# Minibinder mutations at the helix-and-strand face of a DUF2513 protein

Target, a DUF2513 domain-containing protein from Limosilactobacillus reuteri: MNNEDYTKLYNTLLNGINKYDCSDNGQLITQMSKAGAFEYFFSNLSLGEVRLSKEINRALLNLKEDGMIRATVTPIKLGQYIFTFDGLTTKGHNYLAVANTPKAWRNLKKALDEAGVPLTPSSAGKFIGKLFS

Starting minibinder, 87 residues: DELDDWEEAPSPHGRALALQFLAGRLELIVEQGGDLDSPEVRRAIRVIERAFRLYEELPEEDRDRYREALEILREYVRALGLEIARR

Here is the predicted structure of the unmutated complex.
Amino acid sequence: MNNEDYTKLYNTLLNGINKYDCSDNGQLITQMSKAGAFEYFFSNLSLGEVRLSKEINRALLNLKEDGMIRATVTPIKLGQYIFTFDGLTTKGHNYLAVANTPKAWRNLKKALDEAGVPLTPSSAGKFIGKLFS
Amino acid sequence: DELDDWEEAPSPHGRALALQFLAGRLELIVEQGGDLDSPEVRRAIRVIERAFRLYEELPEEDRDRYREALEILREYVRALGLEIARR
């Protein structure tokens, strides 16, 4: 998955965590799947659900590690994880405020491109962090 | 009772994704020593068994798309069934 598509998945998951107020990733992914949130990845990127689930788990781990969400992680059988969510941090809310504003997000992407910096959740998060500091 | 909402996903891939994560939630309930005879666990087993029947009824070309998710679900159903039989 290239950087831009991974960033799309990351932002989509963060939006889902904020919107649905689910207690765990099982309920979260169910509500997001019901809403069609993952259809882009199935149809446009031709990902299978097993491969996408691995990317989702990686993105959820990174959301926690990046300080965007409060969550606990419990490993379970078959190489899977349970995430128990306790909402977004201030950093997560600030990230979403930019990511969900089309003009602001376009300006962020343009600034990164002019600086020769690839768009990733990390580069976007650093840029956004400076805006709120 | 969000356990049944997986059927509302607009694509077979989206439904399989949701089932894969719901199966993990059921494993957590079992690992934490929950009541295996509870209405919640029995309903969850019925949801998984219904998902098996839906996948088995799909045309063969669609079934290949779900095969890994179906294998994961079979393992969870087998494990739950064995645990219930031990009681």

The site spanned a helical surface and neighboring strands. The binder's second helix laid L17 and F21 against a largely hydrophobic target patch that included I29, F38, F42 and I56. Around it were the target's charged D24, K34, E39 and E49, while I76, K77, L78 and I82 lined the strand side. All structures and binding effects here were computed, and none were measured.

Each mutant was compared with the parent sequence, meaning the best design up to that point.

## The second helix and the central patch

W6K/L17R seemed to diminish predicted affinity. Binder W6 had only grazed target T30, but L17 had nestled among target I29, F38, F42, E49, S53 and I56. The mutant could not be placed reliably, so its contacts were unknown. Burying a charge in that greasy patch was the likelier problem, though the mutations were not separated.

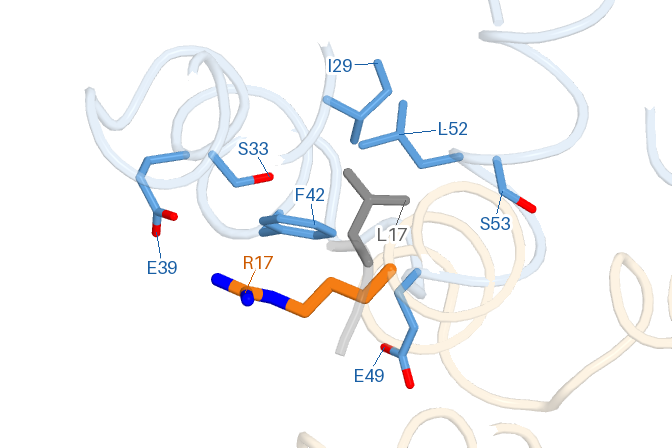
L17R, laid onto the earlier design's pose near target I29, F42 and E49, with the old side chain gray, the new one orange and target residues blue. Each close-up shows one of several predicted models, with close polar atoms joined by dashes; the text follows the consensus of the predictions, so the two can differ.

With F21L/E27D, the complex was predicted to form less readily. Binder F21 had covered target N25, I29, S53 and I56, and E27 had hydrogen-bonded to the backbone of target K77. This pose was also uncertain. Both replacements were smaller, so either might have fallen short of its partners.

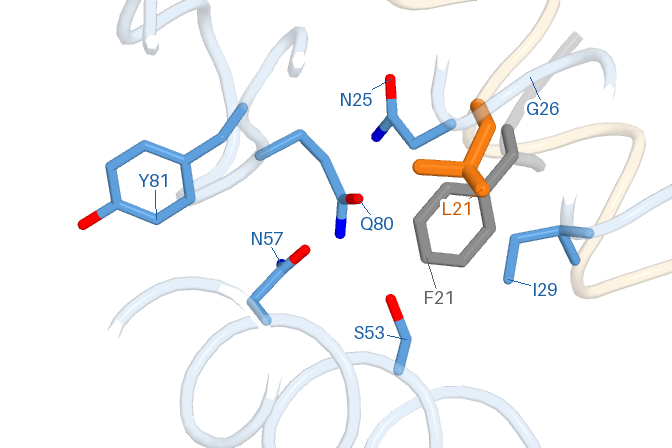
F21L beside target N25, I29, S53 and N57.

When G14A/A18S/Q20I went into the binder, predicted affinity rose. A14 lost the glycine's backbone hydrogen bond to target S33 and only brushed the surface, but S18 traded alanine's contact with target T30 for a hydrogen bond to S33. I20 gave up glutamine's bond to target S53 and rested against E49 and V50, while binder L17 also reached target L52. Extra nonpolar contact and alanine's preference for helices may both have helped. This mutant became the parent sequence.

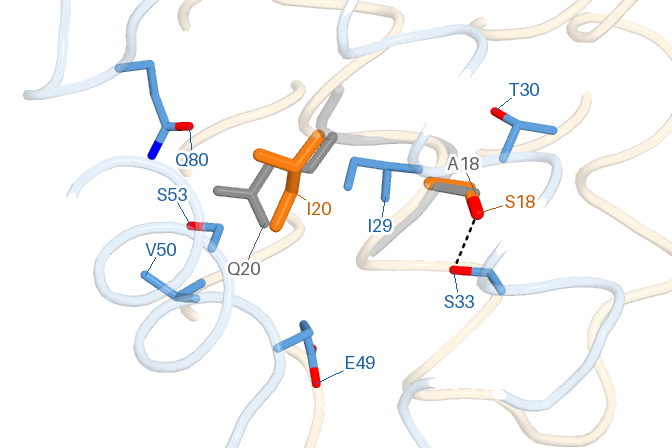
Q20I and A18S with target T30, S33, E49, V50 and S53.

I20D/L22K appeared to cut modelled affinity sharply, and no dependable pose emerged. Binder I20 had leaned on target E49 and V50, and L22 had skimmed G26 and T30. Aspartate would have removed nonpolar surface and set one acid beside another, a plausible cause, although the lysine may have shared the blame.

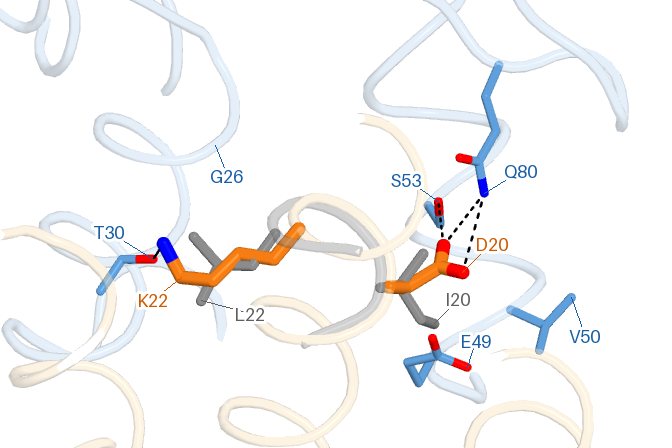
I20D and L22K with target G26, T30, E49 and V50.

## The rim around target D24 and E49

R25K alone gave a complex expected to form more readily. Like the arginine, the lysine lay against target D24 and made a salt bridge with it. The other change, binder E2 approaching the like-charged D24, was hardly favorable, so the contacts did not explain the gain. K25 was carried forward.

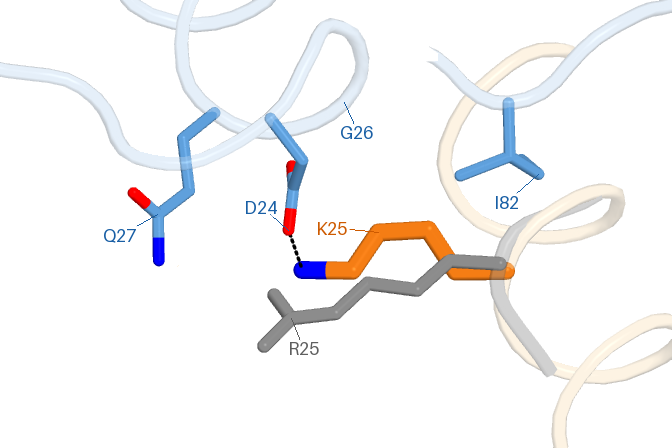
R25K near target D24, G26 and Q27.

After H13A/I29L, predicted affinity held about level. Alanine kept the histidine's contact with target F42 but lost its hydrogen bond to E49, which formed a salt bridge with binder R65 instead, perhaps compensating. Binder position 29 had no consistent target contact with either residue. The parent sequence was retained.

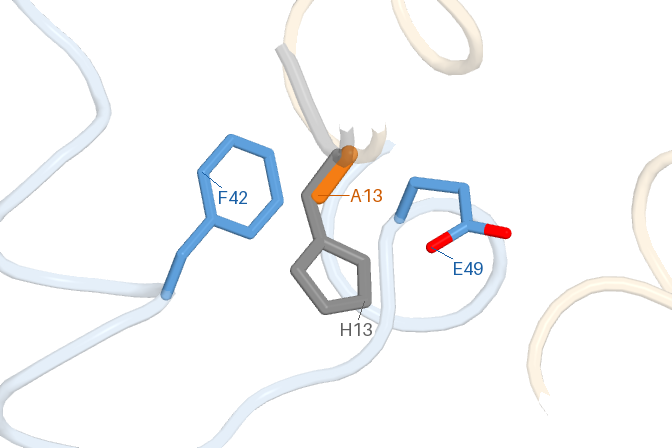
H13A beside target F42 and E49.

P10E/F21Y seemed to lower computed affinity greatly. E10 lost proline's contact with target K34 but made a backbone hydrogen bond to S33. Y21 hydrogen-bonded to target N57 and the S53 backbone, yet lost phenylalanine's contact with I56, while binder L17 slipped off target E49 and L52. The hydroxyl may have disturbed the hydrophobic center, or the loop may have missed proline's rigidity. Either way, new hydrogen bonds did not ensure a better design.

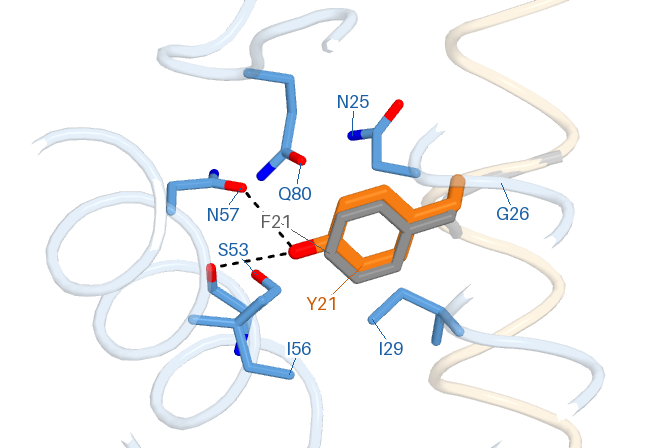
F21Y among target N25, I29, S53, I56 and N57.

The complex was predicted to form less readily with E8R/K25D. Binder E8 had made a salt bridge with target K34, and binder K25 with target D24. Each mutation turned that attraction into a meeting of like charges, which probably explained the loss, though their shares were unknown.

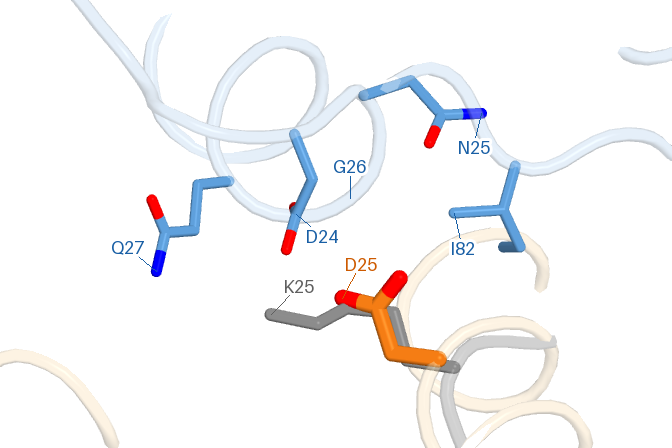
K25D near target D24, N25 and Q27.

Putting in K25R/L28K made predicted affinity fall. R25 kept the bridge to target D24 and added contact with Q27. On the strands, binder L28 had touched target I76 and I82, whereas K28 touched T74 and I82. Lysine probably suited that nonpolar surface less well, but undoing R25K could have accounted for the decline by itself.

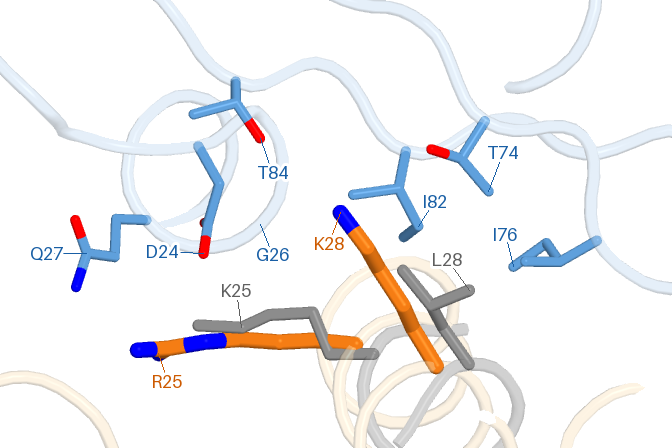
K25R and L28K with target D24, Q27, T74, I76 and I82.

H13R/E68D looked to weaken modelled binding. R13 stayed against target F42, reached G48 and replaced the hydrogen bond to E49 with a salt bridge. Binder D68 still touched target V50, as the glutamate had. These contacts offered no clear explanation, although aspartate's poorer fit in helices might have mattered.

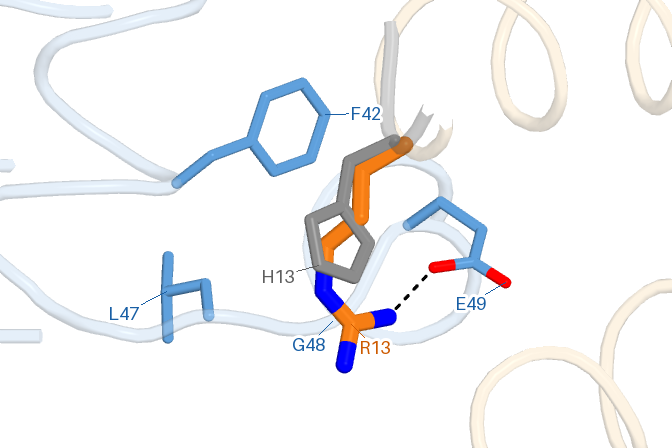
H13R beside target F42, G48 and E49.

## The first loop and the supporting helices

With A9I/Y76H, the complex was expected to form more readily. Binder A9 had touched only target S33, while the larger isoleucine also reached T30 and K34, and binder S18 gained a hydrogen bond to T30. H76 kept the tyrosine's contact with target L78. Fuller coverage by the loop was the more visible explanation, but neither mutation was tested alone. Both joined the parent sequence.

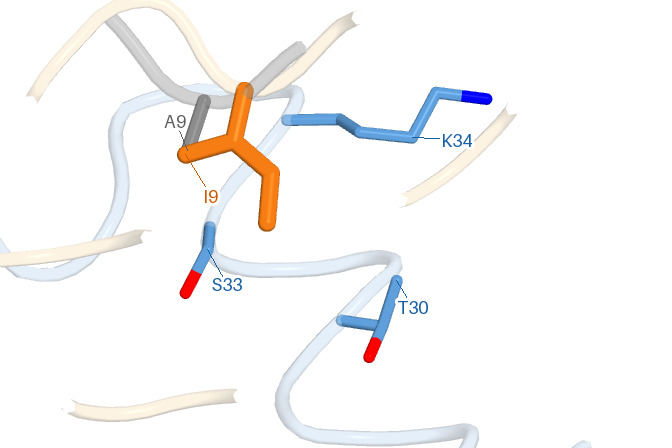
A9I against target T30, S33 and K34.

Once R46E/A79G was added, predicted affinity rose. Binder position 46 had no lasting target contact before or after, and glycine removed alanine's faint touch on target K77. Elsewhere, binder E75 formed a salt bridge with K77, and binder E27 and H76 both reached target I76. The effect looked indirect, perhaps because the binder could settle closer to the strands. Both mutations were kept.

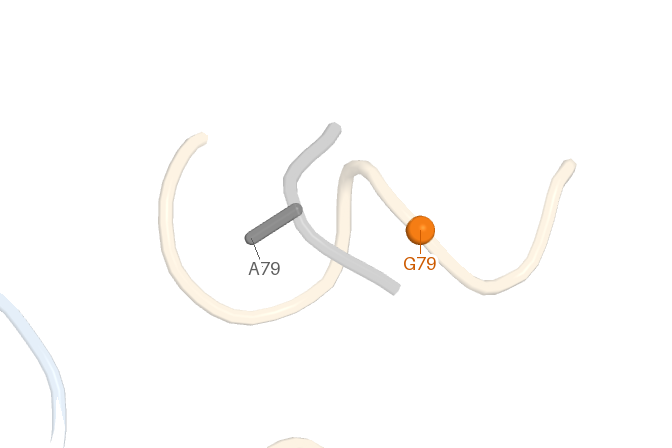
A79G, with the old binder laid onto the new pose and no target residue close enough to be drawn.

H13A/L19A seemed to enhance predicted affinity. A13 again kept target F42 and lost the bond to E49, which again paired with binder R65. Binder position 19 made no regular target contact as leucine or alanine, but binder L22 now rested on target G26. Since H13A had been part of a neutral pair earlier, the gain may have depended on L19A or on the intervening mutations. This became the parent sequence.

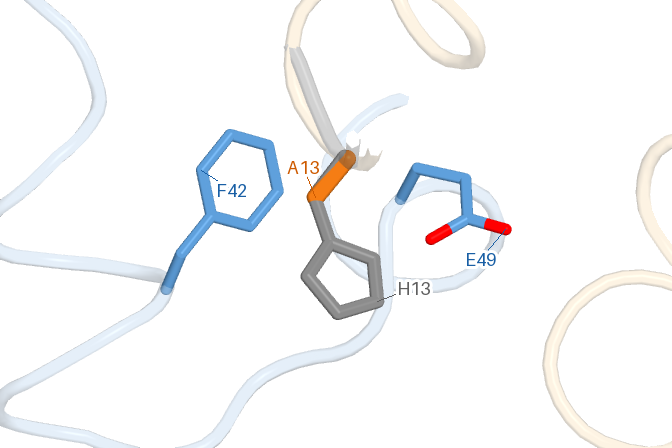
H13A with target F42 and E49.

## The periphery and the fourth helix

Given E2M/E71D/I72V, the complex was predicted to form about as readily. Methionine lost binder E2's glancing contact with target Q27, and position 71 had no stable partner on the target either way. V72 touched target V50 and L78 just as isoleucine had, suggesting that the smaller branched side chain sufficed. None of these was adopted.

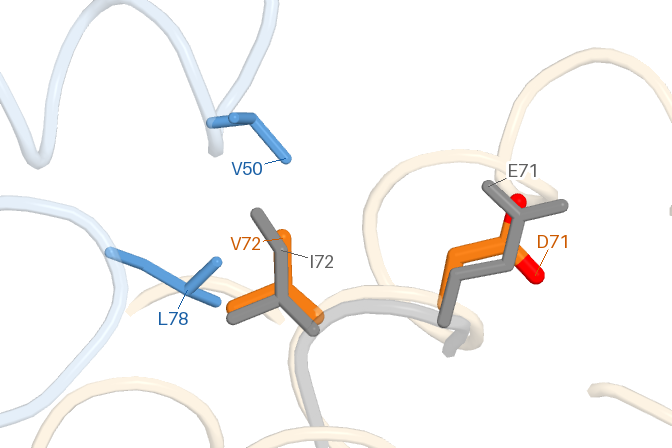
I72V and E71D with target V50 and L78.

When E31H/I72V was introduced, computed affinity roughly held. Neither residue at binder position 31 engaged the target consistently, and V72 again preserved the contacts with target V50 and L78. The salt bridge from binder E75 to target K77 disappeared, hinting that it was dispensable. The parent sequence stayed as it was.

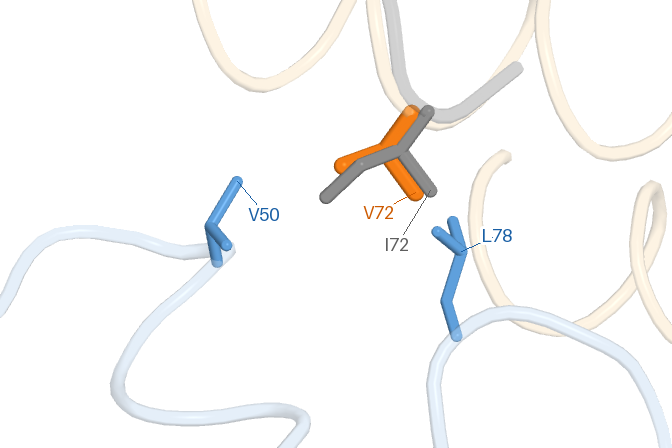
I72V next to target V50 and L78.

L22I/I45V appeared to leave predicted affinity essentially intact. I22 exchanged leucine's contact with target G26 for a light touch on T30, which binder I9 also contacted. Binder position 45 remained without a steady target partner. These conservative swaps apparently changed little that mattered, and they were not carried forward.

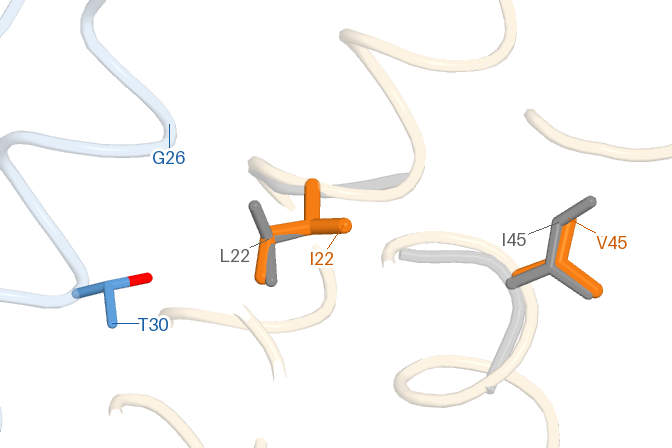
L22I and I45V with target G26 and T30.

With E2K/A13G/H76F, the complex was predicted to form far less readily. K2, replacing a barely engaged glutamate, hydrogen-bonded to the backbone of target D21 and lay against C22, Q27 and Q31. G13 only skimmed target F42 and E49, where alanine had sat against F42. F76 added target K77 to the histidine's partners I76, L78 and Q80. Meanwhile, binder D5 lost its hydrogen bond to target Q31, E8 its bridge to K34, and E27 its contact with I76. The lysine may have pulled the first helix out of position, or glycine may have loosened the second, but no single cause was isolated.

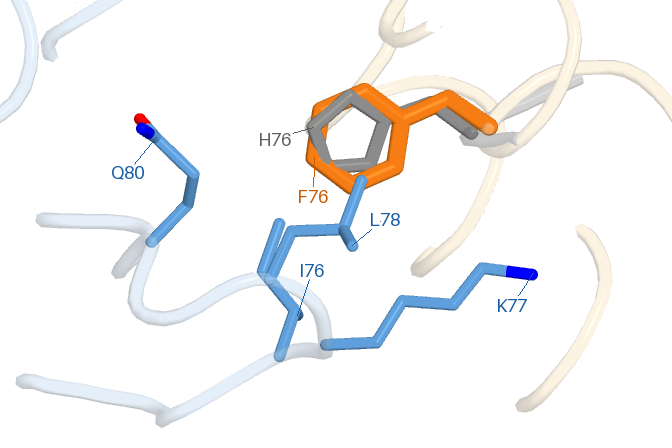
H76F among target I76, K77, L78 and Q80.

## What this target wants from a binder

The best design combined A9I/H13A/G14A/A18S/L19A/Q20I/R25K/R46E/Y76H/A79G. It had a confidently modelled interface and was predicted to bind far better than the starting design.

Final sequence: DELDDWEEIPSPAARALSAIFLAGKLELIVEQGGDLDSPEVRRAIEVIERAFRLYEELPEEDRDRYREALEILREHVRGLGLEIARR

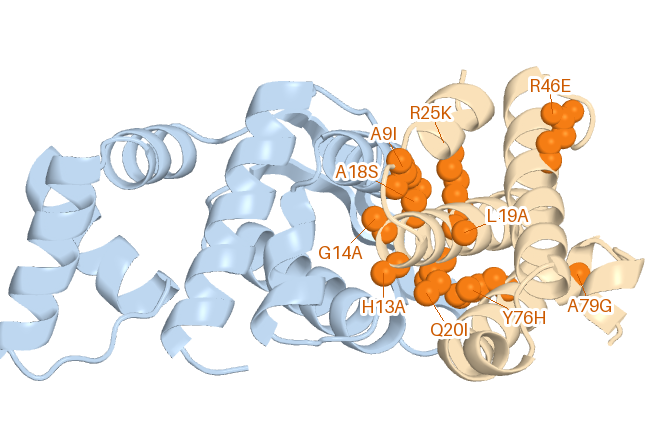
The whole final complex, with the target pale blue, the binder pale orange and side chains that differ from the start shown as orange spheres.

The predictions favored a hydrophobic center, with binder L17 and F21 over the target's I29 and I56 patch and L17 extending to F38, F42 and L52. Around it, they favored branched nonpolar side chains: binder I9 against target S33 and K34, I20 against V50, L28 on the strands, and isoleucine or valine at binder position 72 against V50 and L78. Alanine was enough at binder position 13, facing target F42.

At the rim, the favored design matched charges, setting binder D5 and E8 against target K34, R65 against E49, and K25 against D24. It also had hydrogen bonds from binder S11 to target E39, S18 to T30, and E27 to the K77 backbone, with binder H76 lying on target I76, L78 and Q80.

The predictions argued against charges at binder positions 17 and 20, leucine or tyrosine in place of F21, like charges facing target D24 or K34, and mutations that pulled the first helix away from target Q31 and K34. Most of these lessons were inferred from combined mutations, and only the preference for lysine over arginine at binder position 25 came from a single mutation.